A phenylalanine on a strand of the target, a PqqD family protein from Nocardioides, offers its ring to a 93-residue minibinder. The site extends across neighboring strands, loops and helices. All structures and binding effects here are computed, not measured, and may be mistaken.

Target sequence: MSWETGVIQRQPGVVEAPFDEVLVVLNEDLDYLGLDEVGQRIWEILDEPRTLDAVVGTLLDEYDVERADCERDVTAFLDALAEHKLVARA

Starting binder: QSLSIKNLKNATLEEKAFVLYILARIIEEYLERLREGKGSSSFYVSKKFLERFIEIAEEIAKEIDDLEEFARLVAKAAKRLKVIGVPLRRRKQ

This is the structural model for those sequences.
Amino acid sequence: MSWETGVIQRQPGVVEAPFDEVLVVLNEDLDYLGLDEVGQRIWEILDEPRTLDAVVGTLLDEYDVERADCERDVTAFLDALAEHKLVARA
Amino acid sequence: QSLSIKNLKNATLEEKAFVLYILARIIEEYLERLREGKGSSSFYVSKKFLERFIEIAEEIAKEIDDLEEFARLVAKAAKRLKVIGVPLRRRKQ
């Protein structure tokens, strides 16, 4: 899925709960994933719909990473979330 | 292949126990918000959520004898939880 156009948003009805050091995010069909620390930060950024550039820009301010590497890794992360119907492009 | 519980009838007992536990944690967070006076629109617990919680709890009650067995199933499923993220290091201060 291409995330370079439009906005990224959480699917309606997705809920979350802490479990140990991870955040479990779960959709209305009970499909779920655990998110590690950076995954939790991206999820927090998506509290409102965001463009890919906005998500990546926020991460570049907070983490020691090159833009191209960040974009690739965030894209793969978003693909995994979308596969579990946790996010979509609007 | 996803290890999610897309089809409740095909989910393992461990997966059902894990989801039931997570749903209970979600209810706990909702109660915490109510005690703090934060009936925020950003946190929503639907009738559909309650229906799914009851359904899973009934299935669990048919299959296990006590809460110790339930806890063991949750712990077993937790070891199989798929955790994803992005491998980044925070900027130094």

Each candidate makes replacements in the binder and is compared with the running best, initially the starting design.

## Position 52

Problem: R52, on the binder's second helix, rests against the target's L30. What does R52M do?

Solution: The replacement is predicted to be harmless but brings no gain, so it is not kept. Methionine still touches L30, suggesting that this contact needs no positive charge.

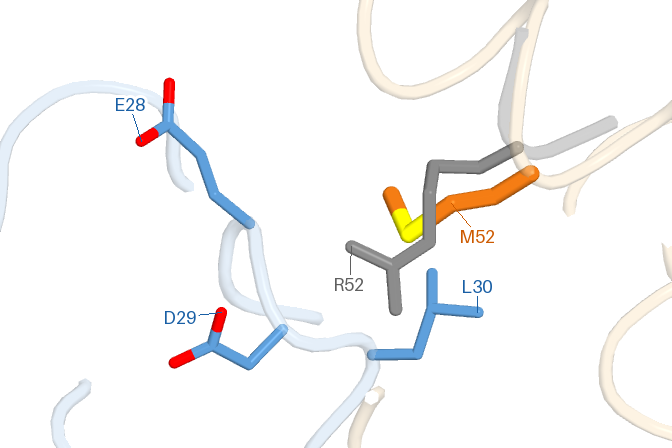
R52M near the target's E28, D29 and L30, with the old side chain gray, the new one orange and target residues blue. Throughout, dashed lines are the polar contacts of just the one model drawn; the text counts only contacts that most of the models share.

## Positions 6, 83 and 91

Problem: In the binder's loops, K6 touches the target's D31, V83 meets its V22, G34 and D36, and R91 hydrogen-bonds to its backbone at L60, E62 and Y63. How does K6R/V83F/R91Y fare?

Solution: It ranks far lower and is dropped. R6 has no steady contact, F83 loses the target's D36, and Y91 moves over to its V38, C70 and D73. The binder's tail seems to shift, though no single replacement can be blamed.

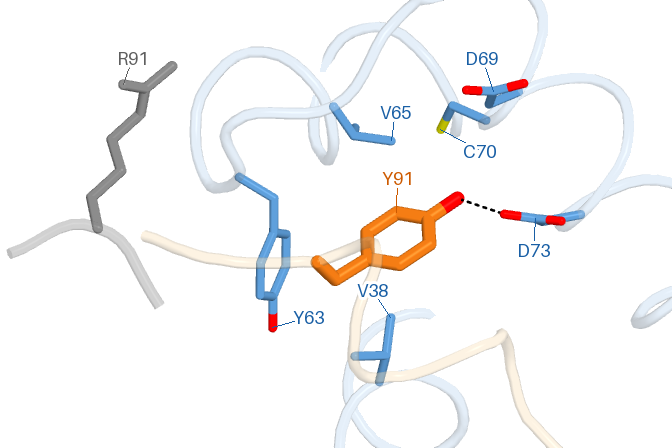
R91Y, with the old binder laid onto the new pose, near the target's V38, Y63, V65, C70 and D73.

## Positions 6, 52 and 81

Problem: The binder's K6 and R52 touch the target's D31 and L30, while its loop residue L81 lies against the target's Y32 and G34. What comes of K6R/R52K/L81F?

Solution: The ranking hardly moves, and the starting design stays. R6 loses its contact, K52 keeps the target's L30, and F81 also reaches its F19, V22 and V24. This greasy patch apparently has room for a ring, without a net benefit here.

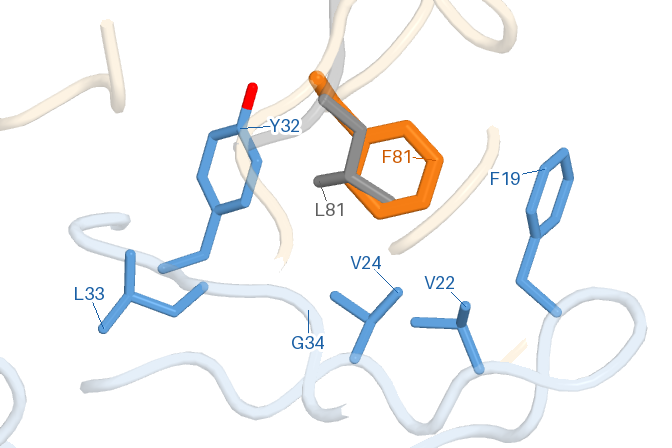
L81F among the target's F19, V22, V24, Y32 and G34.

## Positions 23, 84 and 91

Problem: L23, on the binder's first helix, touches the target's L26 and L30. Binder I84 nestles among the target's L33, L35, F77 and L81, and binder R91 holds its backbone around E62. What about L23N/I84N/R91N?

Solution: The set is predicted to be very harmful and is discarded. No reliable bound arrangement emerges. Putting polar asparagine against hydrophobic surfaces is a plausible cause, but the three effects cannot be separated.

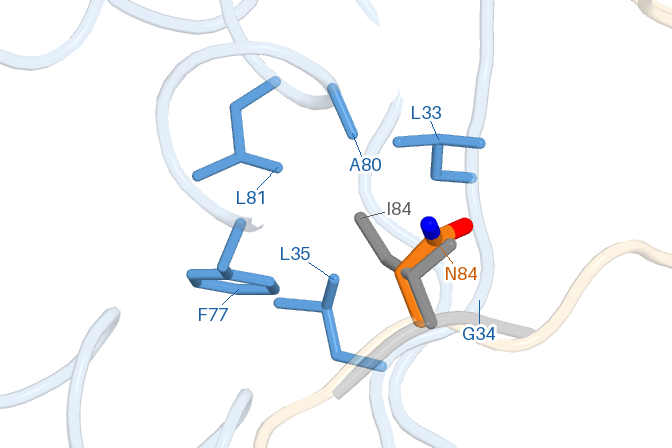
I84N with the target's L33, L35, F77 and L81.

## Positions 2, 3 and 86

Problem: In the binder's loops, S2 hydrogen-bonds to the target's H84, L3 grazes its Y32, and V86 sits among its V38, I42, D73 and F77. Where does S2P/L3N/V86P rank?

Solution: It ranks higher and becomes the running best. P2 only brushes the target's H84, but N3 pairs backbones with its Y32 and P86 adds its V74. Binder I5 also gains a backbone bond to target L30. Better backbone pairing and a stiffer tail may both contribute.

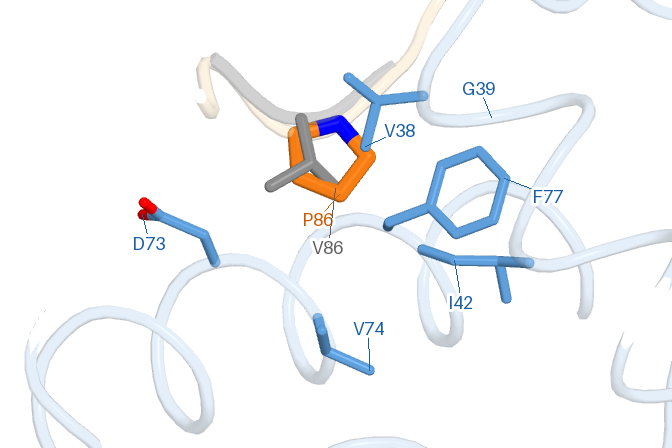
V86P among the target's V38, I42, D73, V74 and F77.

## Position 64

Problem: The binder's loop residue I64 has no lasting contact with the target. Does I64V matter?

Solution: It is predicted to be harmless, and the running best stands. Valine makes no steady contact either, which probably explains the indifference, although some contacts shift elsewhere.

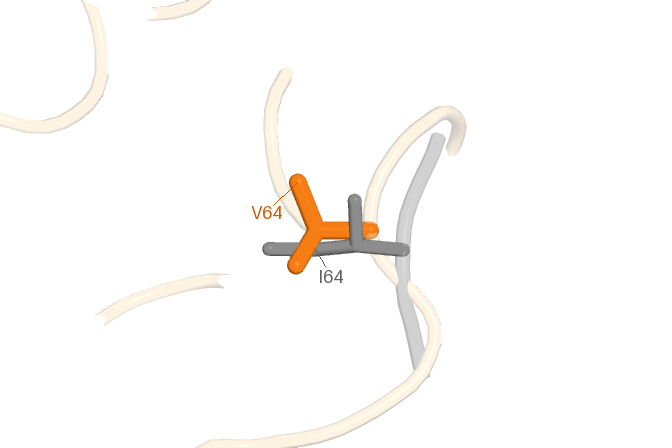
I64V, with no target residue close enough to be drawn.

## Positions 19, 78 and 86

Problem: On the binder's helices, V19 touches the target's L30 and Y32, and A78 its F19. Binder P86 occupies the patch around target I42 and F77. What follows from V19L/A78V/P86D?

Solution: This candidate ranks far lower and is set aside. L19 and V78 keep their partners, but D86 leaves the patch, making a backbone hydrogen bond to the target's D36 with their negative charges close together. Repulsion and lost hydrophobic contact make P86D the likeliest, though unproven, cause.

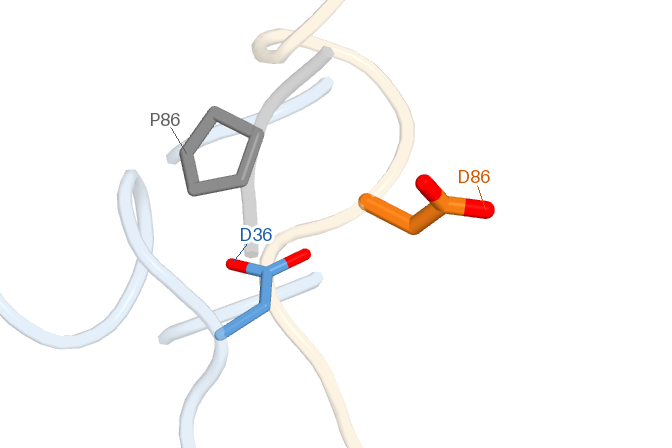
P86D near the target's D36, with the old binder laid onto the new pose.

## Position 52 on its own

Problem: The binder's R52 still leans on the target's L30. What does R52K do alone?

Solution: The rank is essentially unchanged, and the replacement is not adopted. Lysine touches L30 as arginine and methionine do, so a long, flexible side chain seems sufficient.

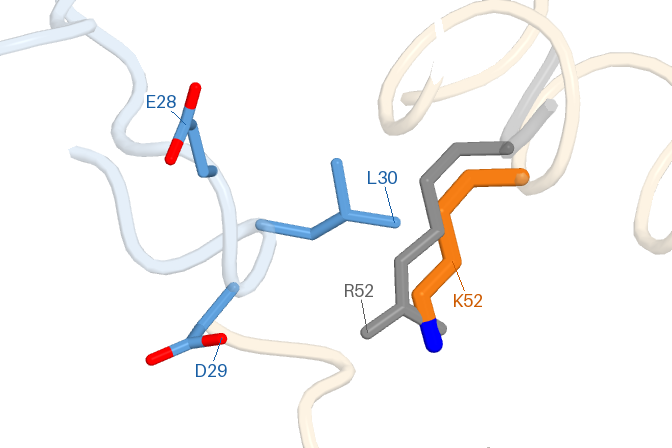
R52K beside the target's E28, D29 and L30.

## Positions 87, 89 and 91

Problem: In the binder's tail, P87 touches the target's D73, R89 pairs backbones with its D64, and R91 bonds to its backbone at L60, E62 and Y63. How does P87K/R89K/R91Y compare?

Solution: Together they are predicted to be harmless, leaving the running best in place. K87 forms a salt bridge with the target's D36, K89 keeps the D64 bond, and Y91 still bonds to L60 and Y63. Reliance on backbone bonds may explain this tolerance, and R91Y evidently need not be damaging.

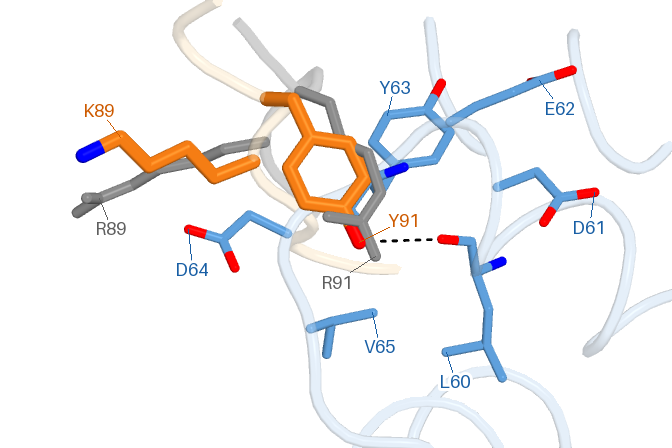
R91Y and R89K along the target's stretch from L60 to V65.

## Positions 19, 46 and 84

Problem: Binder V19 touches the target's L30 and Y32, and the binder's loop residue S46 hydrogen-bonds to its E28. Binder I84 meets target L33 and F77 and pairs backbones with G34 and D36. What does V19Q/S46Y/I84W bring?

Solution: It ranks lower and is not kept. Q19 loses the target's Y32, and Y46 gives up E28 and merely skims V15. W84 keeps the backbone bonds and adds target A80. The lost contacts or tryptophan's bulk could each be responsible.

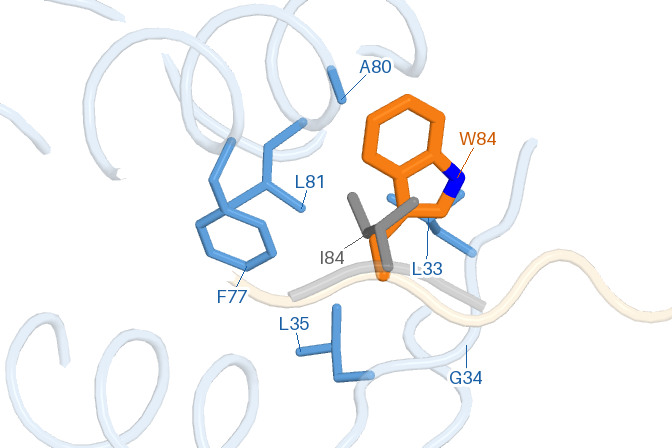
I84W near the target's L33, G34, F77 and A80.

## Position 23

Problem: In the running best, the binder's L23 rests on the target's L26. What is the effect of L23M?

Solution: The replacement is predicted to be helpful and is carried forward. M23 contacts the target's L30 instead. A flexible, unbranched hydrophobic chain may fit this spot better, though several other contacts disappear and the gain is not fully explained.

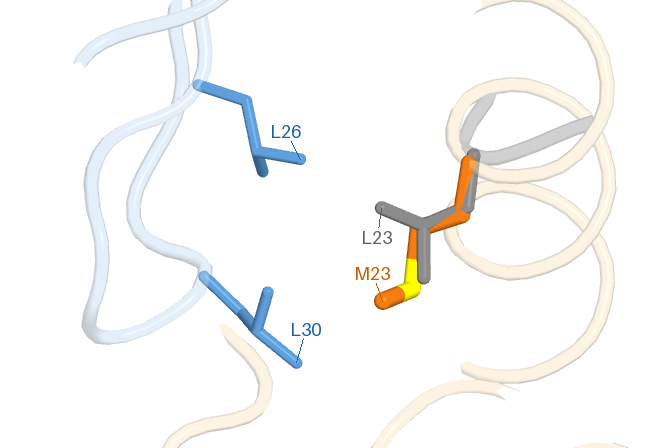
L23M with the target's L26 and L30.

## Position 82

Problem: The binder's loop residue K82 lies against the target's L33 and pairs backbones with its G34. How does K82A do?

Solution: It ranks about level and is not taken up. Alanine loses L33 but keeps the G34 bond, suggesting that the backbone matters more here than the side chain.

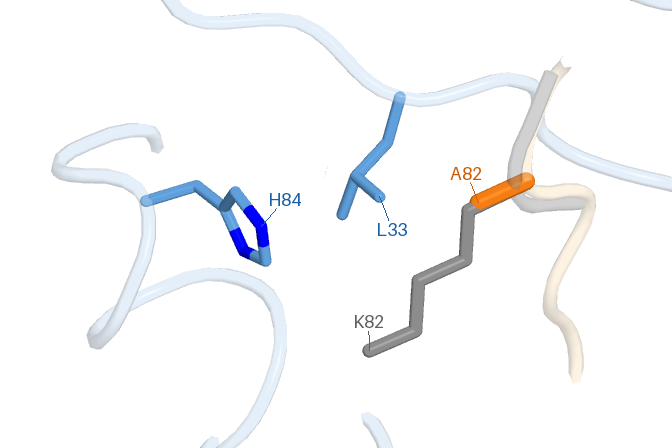
K82A near the target's L33 and H84.

## Positions 41, 52 and 77

Problem: The binder's S41, in a loop, and A77, on its third helix, make no steady target contact, while its R52 touches target L30. What happens with S41P/R52K/A77G?

Solution: The candidate ranks higher and is the new running best. P41 and G77 stay out of contact, while K52 adds a hydrogen bond to the backbone of target E28. Binder K6 gains a salt bridge to target D29. Since R52K alone made no difference earlier, the other replacements may help indirectly through the binder's shape.

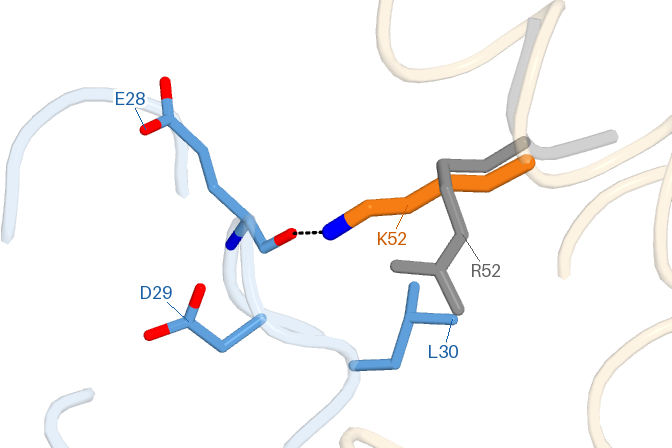
R52K with the target's E28, D29 and L30.

## Positions 3, 22 and 88

Problem: Binder N3 pairs backbones with the target's Y32, I22 on the first helix touches its F19 and V24, and L88 in the tail meets its V38, L59, Y63 and V65. How does N3Q/I22Y/L88W rank?

Solution: Far lower, so it is dropped. Q3 trades the target's Y32 for D29, Y22 trades F19 for A17, and W88 spreads onto C70, D73 and V74. Binder residues 4 to 6 also lose contacts. These losses may outweigh tryptophan's wider reach, but no replacement is isolated.

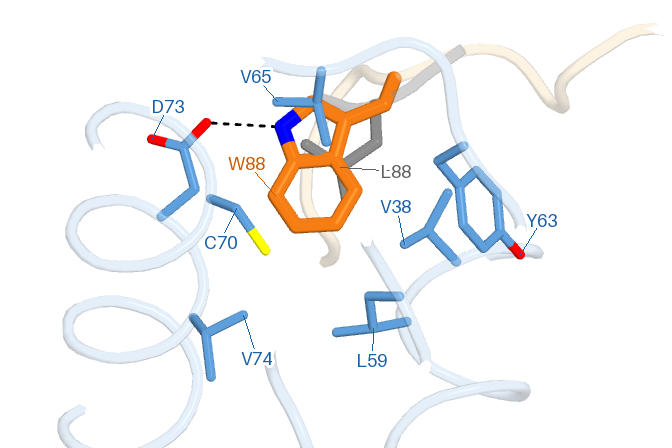
L88W among the target's V38, L59, Y63, V65, C70, D73 and V74.

## Position 18

Problem: F18, on the binder's first helix, sits against the target's aromatic F19 and Y32. What does F18R do?

Solution: It is predicted to be strongly harmful and is rejected. Arginine hydrogen-bonds to the target's Y32 but loses F19, and binder N3 and S4 lose their bonds to the target. A polar group seems a poor substitute for a hydrophobic ring here.

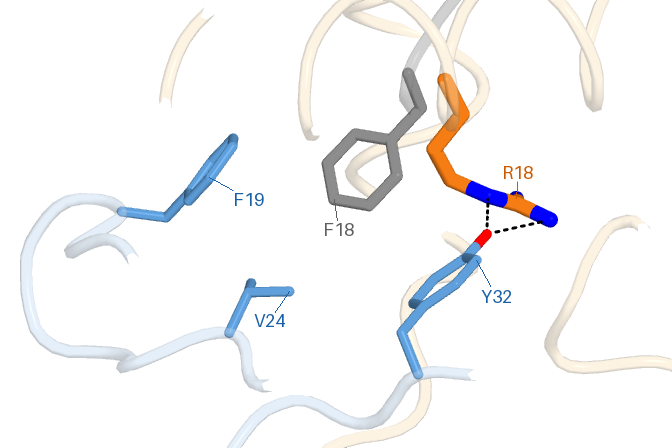
F18R near the target's F19, V24 and Y32.

## Position 86

Problem: The binder's P86 touches the target's V38, I42, D73, V74 and F77. What comes of P86A?

Solution: The change is predicted to be harmless, and proline stays. Alanine retains only target V38, so filling this patch seems optional. The earlier trouble with aspartate may owe more to charge than to lost contact.

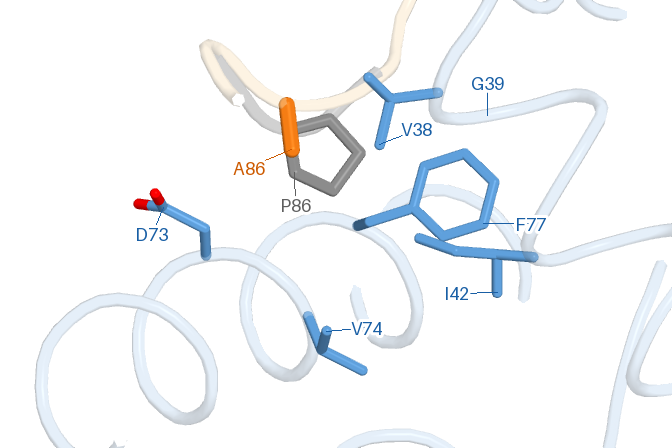
P86A beside the target's V38, I42, D73, V74 and F77.

## Positions 84, 89 and 90

Problem: Binder I84 sits among the target's L33, L35, F77 and L81. Binder R89 pairs backbones with target D64, and R90 forms salt bridges with its E37 and E62. How does I84Y/R89W/R90Q fare?

Solution: It ranks lower and goes no further. Y84 keeps its backbone bonds but exchanges target L35 and L81 for A80. The tail slips along, with W89 near target V38, Q90 bonding to D64 and binder R91 taking over E37. Either this shift or a poorer fit at 84 could explain the drop.

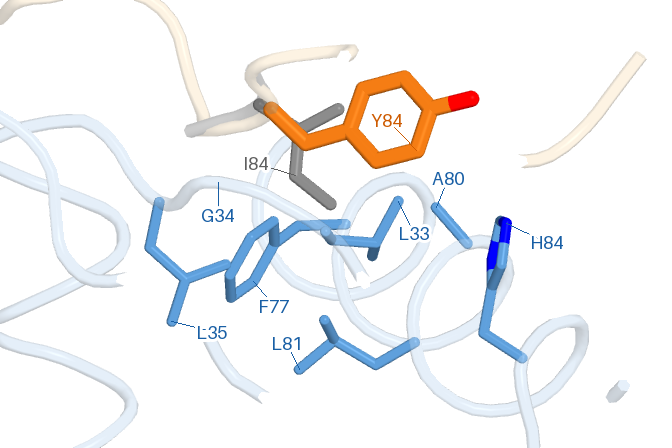
I84Y near the target's L33, L35, F77, A80 and L81.

## Position 22

Problem: The binder's I22 lies against the target's F19 and V24. Does I22M change the ranking?

Solution: Not appreciably, so isoleucine remains. Methionine keeps both partners and adds target A17, apparently serving as an equivalent hydrophobic filler.

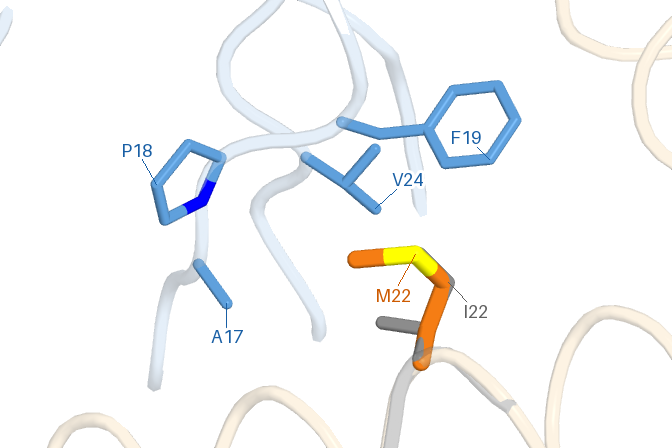
I22M among the target's A17, P18, F19 and V24.

## Another ring at position 18

Problem: The binder's F18 touches the target's F19 and Y32. What is the result of F18H?

Solution: This candidate ranks lower and is not kept. Like arginine, histidine hydrogen-bonds to the target's Y32 and loses F19, though the predicted penalty is smaller. Its ring is probably too small and polar to stand in for phenylalanine.

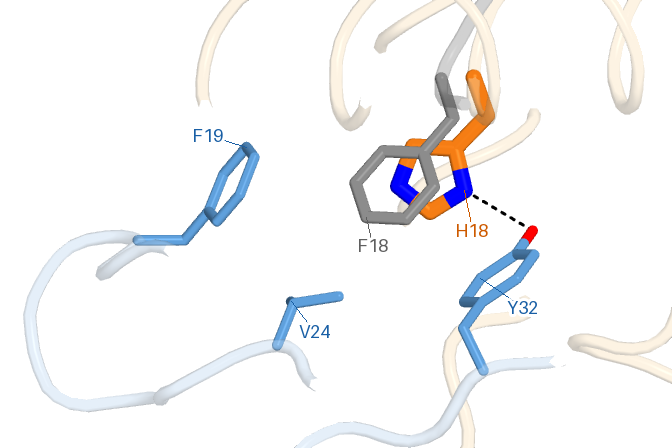
F18H near the target's F19, V24 and Y32.

## What the target wants

The overall best carries S2P/L3N/L23M/S41P/R52K/A77G/V86P. It ranks far higher than the start, and its interface is predicted with confidence.

Final binder: QPNSIKNLKNATLEEKAFVLYIMARIIEEYLERLREGKGSPSFYVSKKFLEKFIEIAEEIAKEIDDLEEFARLVAKGAKRLKVIGPPLRRRKQ

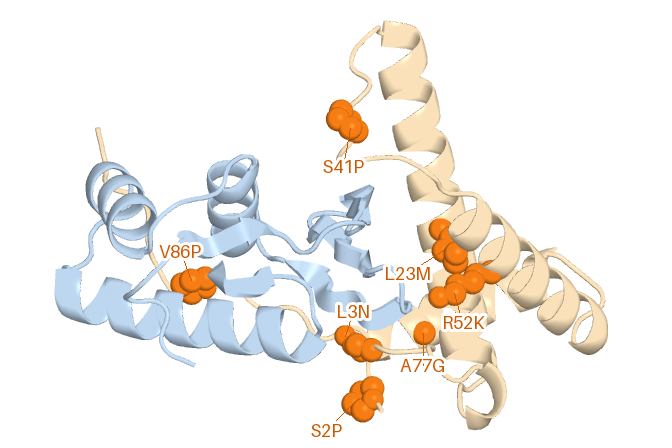
The whole final complex, with the target pale blue, the binder pale orange and side chains that differ from the start as orange spheres.

The predictions favor hydrophobic cover for the target's strands: phenylalanine at binder position 18 against target F19 and Y32, isoleucine or methionine at 22, and methionine at 23 against target L30. Polar side chains at 18 are best avoided, even when they add a hydrogen bond.

They also favor keeping the backbone pairing of binder positions 3 and 5 with target Y32 and L30, and of 82 and 84 with target G34 and D36. Isoleucine looks safest at 84, although its alternatives appear only alongside other replacements. With the same caution, valine at 83 and leucine at 88 look preferable to large rings.

In the tail, the predictions favor a small, uncharged residue at 86, away from the repulsion an acid would meet at target D36. The modelled interface also holds R90 against target E37 and E62, with backbone bonds on either side. Binder positions 52, 64 and 82 tolerate the side chains tried, and extra contacts alone do not ensure better predicted binding.